# Fitting an antibody to Leptospira GreAB

The binder covers a surface of strands, short helices and loops, where aromatic side chains lie beside lysines and glutamates. This surface belongs to the transcription elongation factor GreAB from Leptospira, and the binder is an antibody Fv. All structures and changes in binding described here are computed predictions, not measurements.

Target: MNGKRIVSKQDHQRILSKIESPEKPEASHQPTLQLLKKELSKAKKIDPKEVPQDLITMNSKFVLKDIGDAKAYQFTLVYPEDFEPKEGKISVLSPHGTALIGIRVGEVVRWPFAGGEKYLRVQELLYQPAASDHFHL

Starting design: VH: QLQLQESGPGLVKPSETLTLTCTVSGGSINDSDFEWVWIRQPPGKGLEWIGHIKTDGSTGYNPSLKSRVTVSVDTSKNQFSLKLNSVAATDTALYYCARFPLKASLANSTIWGQGTLVTVSS VL: QSALTQPASVSGSPGQSITISCTGTSSDIKYSGYISWYQQHPGKAPELMIYKVSKRPSGVSDRFSGSKSGNTASLTISGLQAEDEADYYCSSEGYFDGEVFGGGTKLTVL

Here is the predicted structure of the unmutated complex.
């Protein structure tokens, strides 16, 4: 959370539009969305064509590995309309999505859940839109 | 129409292993849109998630039971099973198998079995 | 584990509206984002009444509605009927260890 994140200008703009949706303006006041907004304002904004290949971006698919028991999980970082937790599709507007957007392979995230918390390392990217020239997802 | 039927012993002695099987009929267990689930309900008490298995072989378990529980699938028999080791009286419950969708848009495809009562008694 | 807190019982008269609450920790409700509600009549398997916080499966009466505010989800039953007398469970989805159920609420129709 203290490291400077990198976010494409496209992802930055689109995430902000989801936070500040005119249909639900009261939702933007939630503490988790305010945290996401704050982290995005601090992030380095780059051209989508300059995205590093090891960066978690919107619609990236990646592997997180539990440091404690070495179990690996596949996730995809998605916009809220595609949120499906049982399929590992994490909404960027959730606290878990906030922890993941704009971090790189090798970094560790704290993952709170009902049974406590896990510490998960970003093990690898399986798909990244920019690395596959998919700039209009 | 897909149906689920639990089978197994109604009575198990303490310290032994409980094995239950859920038979899927009217559809295939090998379906990546779903997870296959065991849930129990002690008499007069609430629902407790035990564990699940997906078609890729991945599993998830209730942390309080994780050391004693295994869920497995046999696609050739269209069945999935629960194995609970070292049972005690507190494992007496009505045991359900269920099919839960992985996508919320498929919620109408949620199916529960009728449940089977397992009593742990000496 | 009942990390989701429900009242043990609620009651209402026919025709009234009642609300059942489901309160969790930040990690149970805030992190998953999806809450489901199940109805269970005596001797029967639970039946899904609400998913995705507020959506009804086809065949479920529009007298049943769901909402979430902060760390509390609510099931509201309007136009209460005798057939609504049952146990009600909320659940929260997880990424790793399946679902977490609430302790259940017995609804009595007086």
């Amino acid at each position: 959370m203290n490291g400077k994140r990198i976010v494409s200008k496209q992802d930055h703009q689109r995430i902000l539009s989801k936070i500040e949706s005119p249909e639900k303006p009261e939702a933007s006041h939630q503490p988790t969305l305010q945290l996401l907004k704050k982290e995005l304002s601090k992030a380095k904004k780059i051209d989508p064509k300059e995205v590093p290949q090891d960066l978690i971006t919107m619609n990236s698919k990646f592997v997180l590995k539990d440091i404690g028991d070495a179990k690996a999980y596949q996730f995809t970082l998605v916009y809220p309309e595609d949120f499906e937790p049982k399929e590992g599709k994490i909404s960027v507007l959730s606290p878990h999505g906030t922890a993941l957007i704009g971090i790189r392979v090798g970094e560790v995230v704290r993952w709170p859940f009902a049974g406590g918390e896990k510490y998960l390392r970003v093990q690898e990217l399986l798909y990244q839109p920019a690395a596959s020239d998919h700039f209009h997802l | 129409q897909l149906q689920l039927q639990e089978s197994g012993p109604g009575l198990v002695k303490p310290s032994e292993t409980l094995t239950l099987t859920c038979t899927v009929s009217g559809g295939s267990i090998n379906d990546s849109d779903f997870e296959w689930v065991w849930i129990r309900q002690p008499p007069g008490k609430g629902l407790e998630w035990i564990g699940h298995i997906k078609t890729d072989g991945s599993t998830g378990y209730n942390p309080s039971l994780k050391s004693r529980v295994t869920v497995s699938v046999d696609t050739s028999k269209n069945q999935f099973s629960l194995k609970l080791n070292s049972v005690a009286a507190t494992d007496t419950a009505l045991y359900y198998c269920a099919r839960f969708p992985l996508k919320a848009s498929l919620a109408n495809s949620t199916i529960w079995g009728q449940g089977t009562l397992v009593t742990v008694s000496s | 584990q009942s990390a989701l807190t429900q009242p043990a019982s609620v009651s209402g008269s026919p025709g009234q509206s009642i609300t059942i609450s489901c309160t969790g920790t930040s990690s149970d409700i805030k992190y998953s984002g999806y809450i489901s509600w199940y109805q269970q009549h005596p001797g029967k398997a639970p039946e899904l009444m609400i998913y995705k916080v507020s959506k009804r499966p086809s065949g479920v009466s529009d007298r049943f509605s769901g909402s979430k505010s902060g760390n509390t989800a609510s099931l509201t039953i309007s136009g209460l009927q005798a057939e609504d007398e049952a146990d009600y469970y909320c659940s929260s989805e997880g990424y790793f260890d399946g679902e977490v159920f609430g302790g259940g609420t017995k609804l009595t129709v007086l």

Binder residues are marked HC (heavy chain) or LC (light chain), and unmarked residues are the target's. Numbering is sequential along each chain. Each round makes its swaps on the baseline, the best design so far.

## Around K86 and the aromatic patch

Problem 1. HC L102 rests against K86, and LC E93 against P85 and K86. Could you tell me whether HC L102F + LC E93L improves predicted affinity?

Solution. No, predicted affinity drops sharply, and the baseline stands. No reliable pose emerges. Crowding K86 or removing a negative charge beside it could each be responsible.

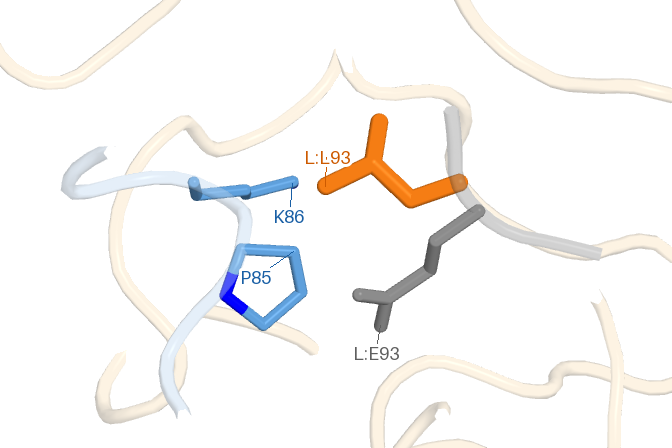
LC E93L beside P85 and K86, with the old side chain gray, the new one orange and target residues blue. Each close-up shows one of several predicted models, with close polar atoms joined by dashes; a bond that most other predictions lack is treated as absent in the text.

Problem 2. HC E35 forms a salt bridge with K86, and LC Y31 lies against P95 and H96. Assume HC E35D + LC Y31F is introduced. Is binding predicted to drop?

Solution. No, it is predicted to stay about level, and neither swap is kept. Neither new residue holds a steady contact, so the old contacts may contribute little here.

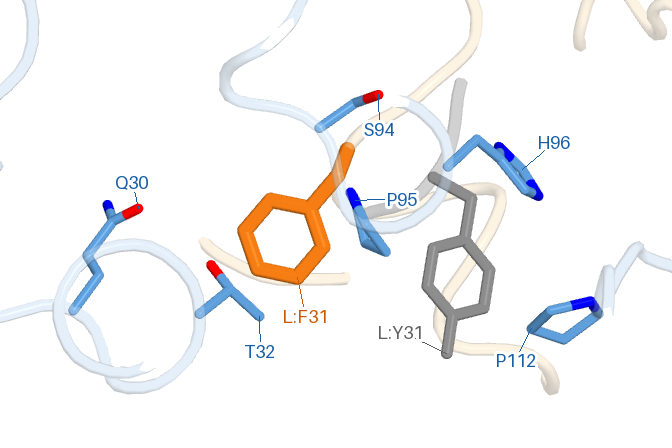
LC Y31F near Q30, T32, P95 and H96.

Problem 3. The HC A104 backbone hydrogen-bonds to E84, while LC F96 nestles among Y73, F75, W111 and K118. What is the net effect of HC A104Y + LC F96R?

Solution. A large predicted loss, so both are discarded. The complex cannot be modelled confidently. Arginine may be costly to bury in this largely aromatic patch, or the tyrosine may not fit.

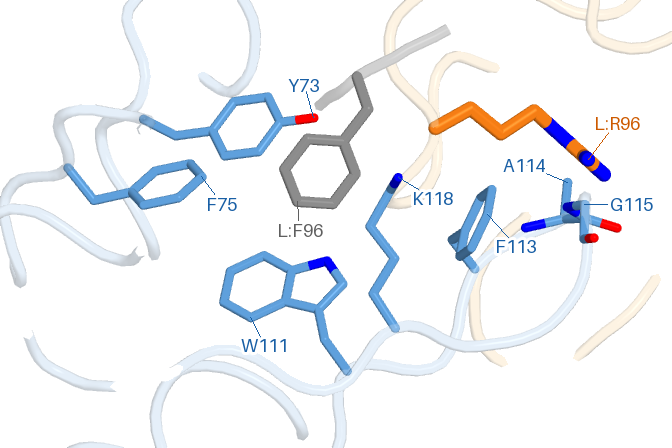
LC F96R laid onto the earlier pose, near Y73, F75, W111 and K118.

Problem 4. LC Y34 contacts F83 and P85 and hydrogen-bonds to the F83 backbone; LC V100 grazes A114. Does LC Y34F + LC V100L hold the target as well as before?

Solution. No, it is predicted to hold far less well and is dropped. Its pose is uncertain. Losing the hydrogen-bonding hydroxyl is a plausible cause, though the larger leucine may contribute.

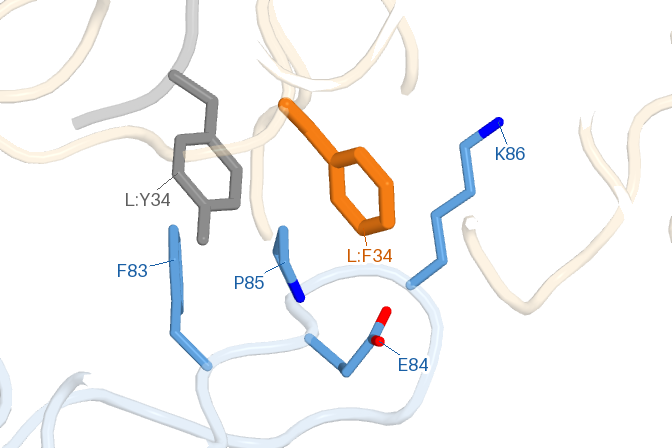
LC Y34F beside F83, E84, P85 and K86.

## The light-chain loops and HC CDR3

Problem 5. LC K30 brushes T32, and LC Y95 contacts F75, F83, P85, I90, H96 and W111. Does LC K30G + LC Y95V retain, exceed or fall short of baseline binding?

Solution. It exceeds it in the prediction and becomes the baseline. LC V95 keeps F75 and W111, while LC G30 has no steady contact. LC Y31 now reaches A27, and LC S32 hydrogen-bonds to S91. Smaller residues may let LC CDR1 settle differently, but neither swap can be credited alone.

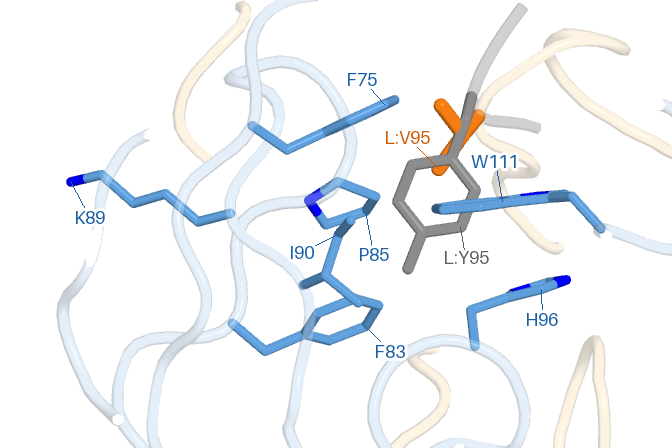
LC Y95V among F75, F83, P85, I90, H96 and W111.

Problem 6. HC A104 still bonds to E84, and LC F96 now touches Y73, F75, W111, F113, K118 and L120. Does HC A104N + LC F96W gain or lose affinity?

Solution. It loses much of its predicted affinity and is set aside. With no dependable pose, one can only suspect that tryptophan overfills the patch or asparagine disturbs the HC loop.

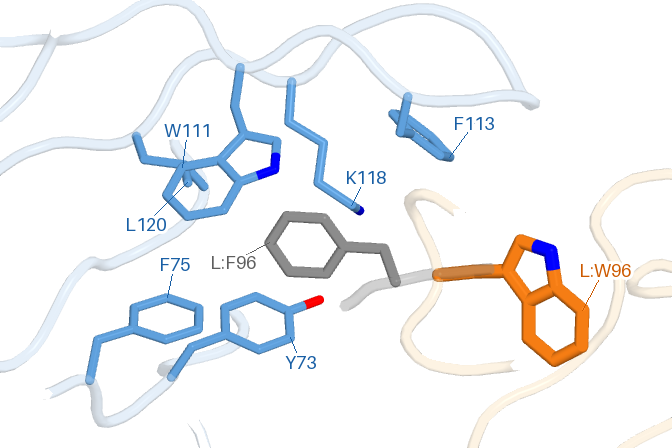
LC F96W laid onto the earlier pose, near Y73, F75, W111 and F113.

Problem 7. HC F100 only skims K86, as LC G33 does F83. Could you say whether HC F100W + LC G33L improves affinity?

Solution. No, predicted affinity drops steeply, and the baseline stays. No convincing pose is found. Both swaps add bulk where there may be no room, and glycine may also permit a necessary backbone shape.

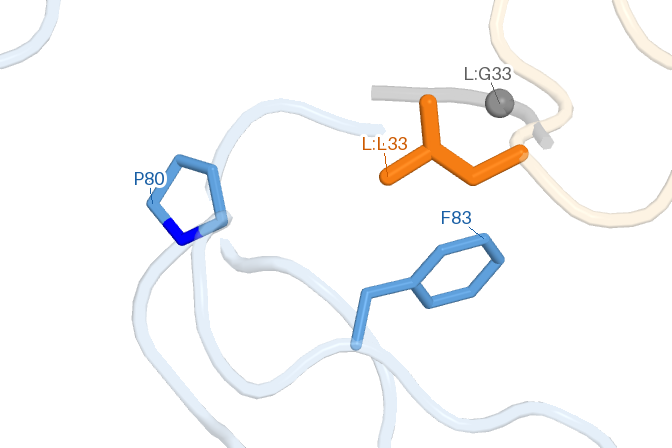
LC G33L near P80 and F83.

Problem 8. HC A104 bonds to E84, and LC Y31 leans on A27, L33 and L93. Suppose HC A104R + LC Y31Q is introduced. Is binding predicted to drop?

Solution. Yes, it is predicted to drop, so neither is kept. HC R104 preserves the backbone bond but brings positive charge near K86. LC Q31 hydrogen-bonds to Q30 and keeps L33, losing A27 and L93, and the LC S32 bond to S91 disappears. Repulsion and reduced hydrophobic contact could both contribute.

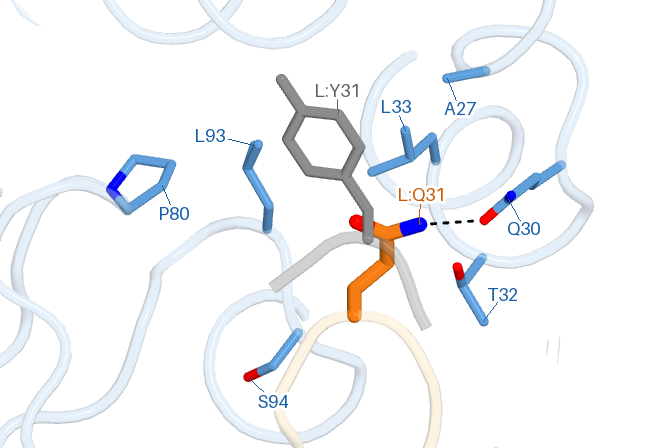
LC Y31Q near A27, Q30, L33 and L93.

Problem 9. HC K103 forms a salt bridge with E87, and LC F96 occupies the aromatic patch. What is the net effect of HC K103I + LC F96I?

Solution. A net loss in predicted binding, leaving the baseline unchanged. HC I103 merely grazes E84 and E87. LC I96 keeps Y73, F75, W111 and K118 but gives up F113 and L120. LC D97 picks up F113, while LC S32 releases S91. The missing salt bridge may matter, though this pair cannot establish that.

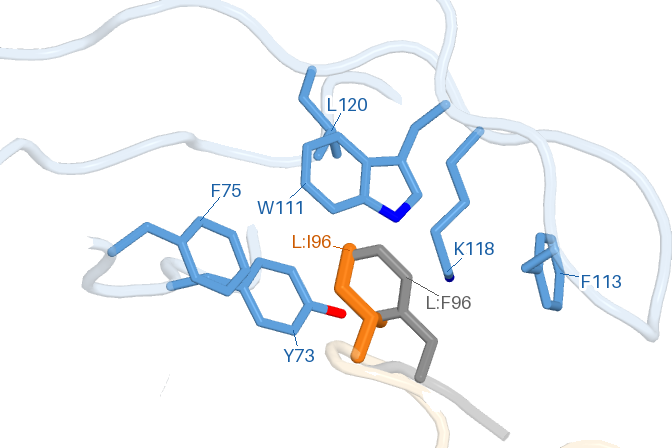
LC F96I among Y73, F75, W111, F113, K118 and L120.

Problem 10. LC G94 has no lasting target contact. Does LC G94T still hold on as well?

Solution. Yes, about as well in the prediction, and it is not adopted. Threonine makes no steady contact either. The LC S32 bond to S91 is lost, which suggests that this bond is dispensable.

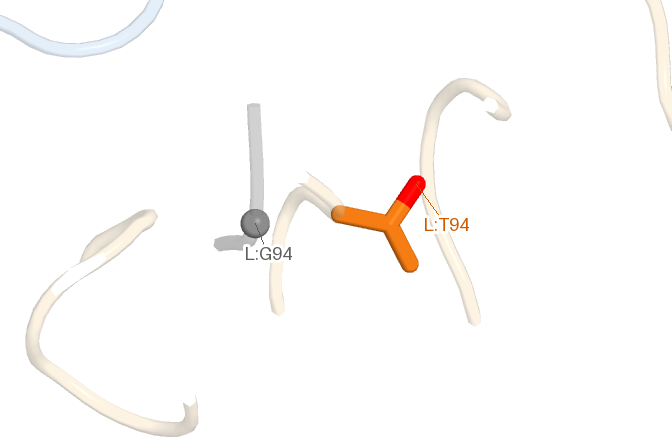
LC G94T, with no target residue close enough to draw.

Problem 11. LC D97 hydrogen-bonds to the A114 backbone, and LC E99 forms a salt bridge with K86. Determine whether LC D97L + LC E99Y retains, exceeds or falls short of baseline binding.

Solution. Its computed binding falls short, so the baseline remains. LC L97 rests on F113 and LC Y99 on K86, while LC S32 again loses S91. The new packing apparently fails to repay the lost polar interactions.

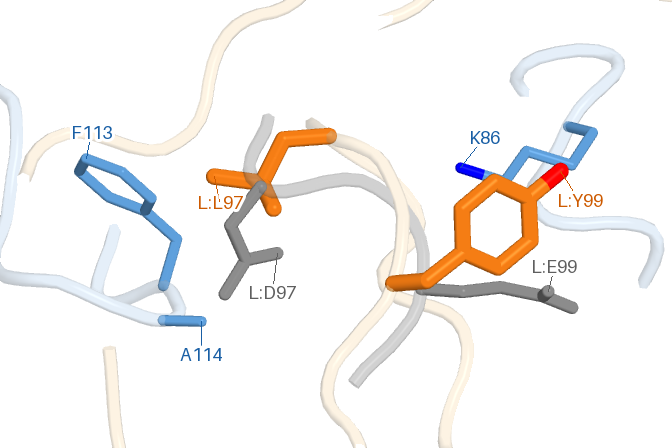
LC D97L + LC E99Y near K86, F113 and A114.

## The rim and the central contacts

Problem 12. LC S26 lightly touches T32 and P95. Tell me whether LC S26D gains or loses affinity.

Solution. It gains predicted affinity and becomes the baseline. LC D26 hydrogen-bonds to T32 and sits against P95, and LC Y31 adds P80. The gain belongs to this lone swap, probably because aspartate reaches farther than serine to accept a hydrogen bond.

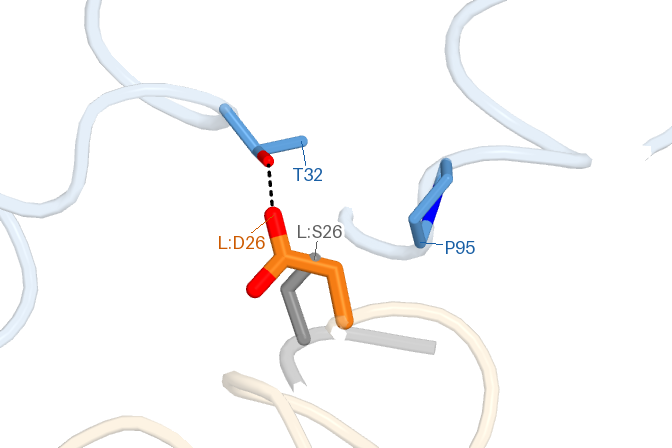
LC S26D beside T32 and P95.

Problem 13. HC D33 has no steady contact, and LC V95 touches F75 and W111. Would you tell me whether HC D33K + LC V95Y improves affinity?

Solution. No, predicted affinity is roughly steady, and the baseline holds. HC K33 finds no stable partner. LC Y95 adds F83, P85 and I90, and LC E99 presses against K86, but packing is lost between HC E35 and K86 and between LC Y31 and P80. These changes may cancel.

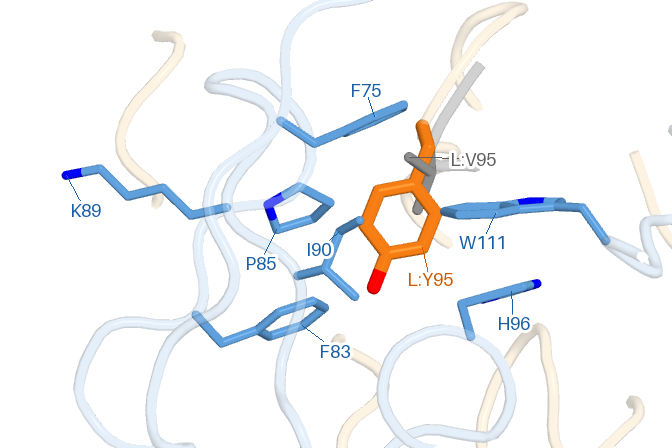
LC V95Y among F75, F83, P85, I90 and W111.

Problem 14. The HC T59 backbone hydrogen-bonds to K71, and LC F96 contacts Y73, F75, W111, K118 and L120. Assume HC T59D + LC F96I is introduced. Is binding predicted to drop?

Solution. No, it is predicted to rise, and both swaps enter the baseline. HC D59 keeps the backbone bond and adds a salt bridge with K71. LC I96 loses only L120, LC V95 gains P85, and LC Y31 leaves K24. The salt bridge is a likely contributor, since LC F96I also appears in the losing pair of round 9, but neither swap is tested alone.

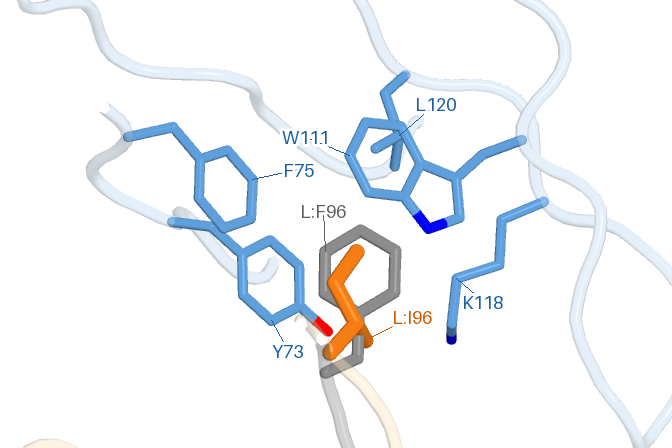
LC F96I among Y73, F75, W111, K118 and L120.

Problem 15. LC Y34 bonds to the F83 backbone and touches F83 and P85; LC E93 lies against P85 and K86. What is the net effect of LC Y34M + LC E93W?

Solution. A predicted net loss, so neither is kept. LC M34 touches F83, P85 and K86 without the hydrogen bond, and LC W93 keeps P85 and K86. The pose shifts, adding contacts with P95, F113 and A114 but breaking the LC D26 bond to T32 and pulling LC Y31 off A27 and L33. The missing hydroxyl or the added bulk may unseat the light chain.

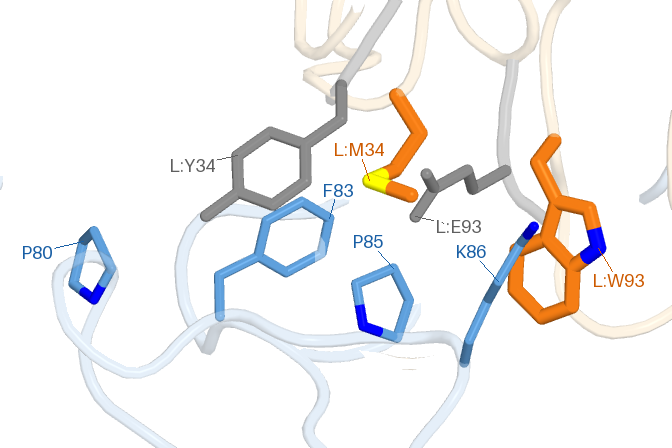
LC Y34M + LC E93W near P80, F83, P85 and K86.

## The whole interface

The best design comes from round 14 and is predicted to bind far better than the start. It carries HC T59D + LC S26D + LC K30G + LC Y95V + LC F96I.

Final design: VH: QLQLQESGPGLVKPSETLTLTCTVSGGSINDSDFEWVWIRQPPGKGLEWIGHIKTDGSDGYNPSLKSRVTVSVDTSKNQFSLKLNSVAATDTALYYCARFPLKASLANSTIWGQGTLVTVSS VL: QSALTQPASVSGSPGQSITISCTGTDSDIGYSGYISWYQQHPGKAPELMIYKVSKRPSGVSDRFSGSKSGNTASLTISGLQAEDEADYYCSSEGVIDGEVFGGGTKLTVL

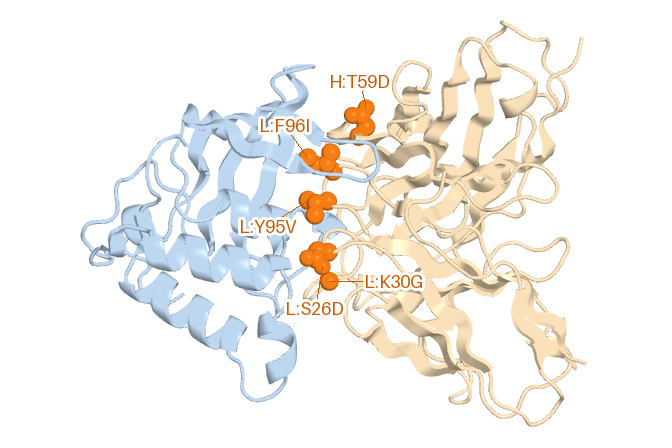
The final complex, with the target pale blue, the binder pale orange and side chains that differ from the start as orange spheres.

The predictions favor aspartates at LC 26 and HC 59, facing T32 and K71, with the clearest evidence at LC 26. Around K86 and E87, they favor keeping LC E93, LC E99, HC L102 and HC K103, although the HC E35 salt bridge appears dispensable.

The aromatic patch around F75 and W111 suits hydrophobic side chains: valine or tyrosine at LC 95, and isoleucine or phenylalanine at LC 96. The best models also keep tyrosine at LC 34 for its bond to F83, and at LC 31 for packing.

The predictions disfavor arginine or tryptophan at LC 96, trading charged contacts for packing alone, and enlarging HC F100, HC L102, HC A104 or LC G33. These warnings all come from paired swaps, so the blame at any single position remains uncertain.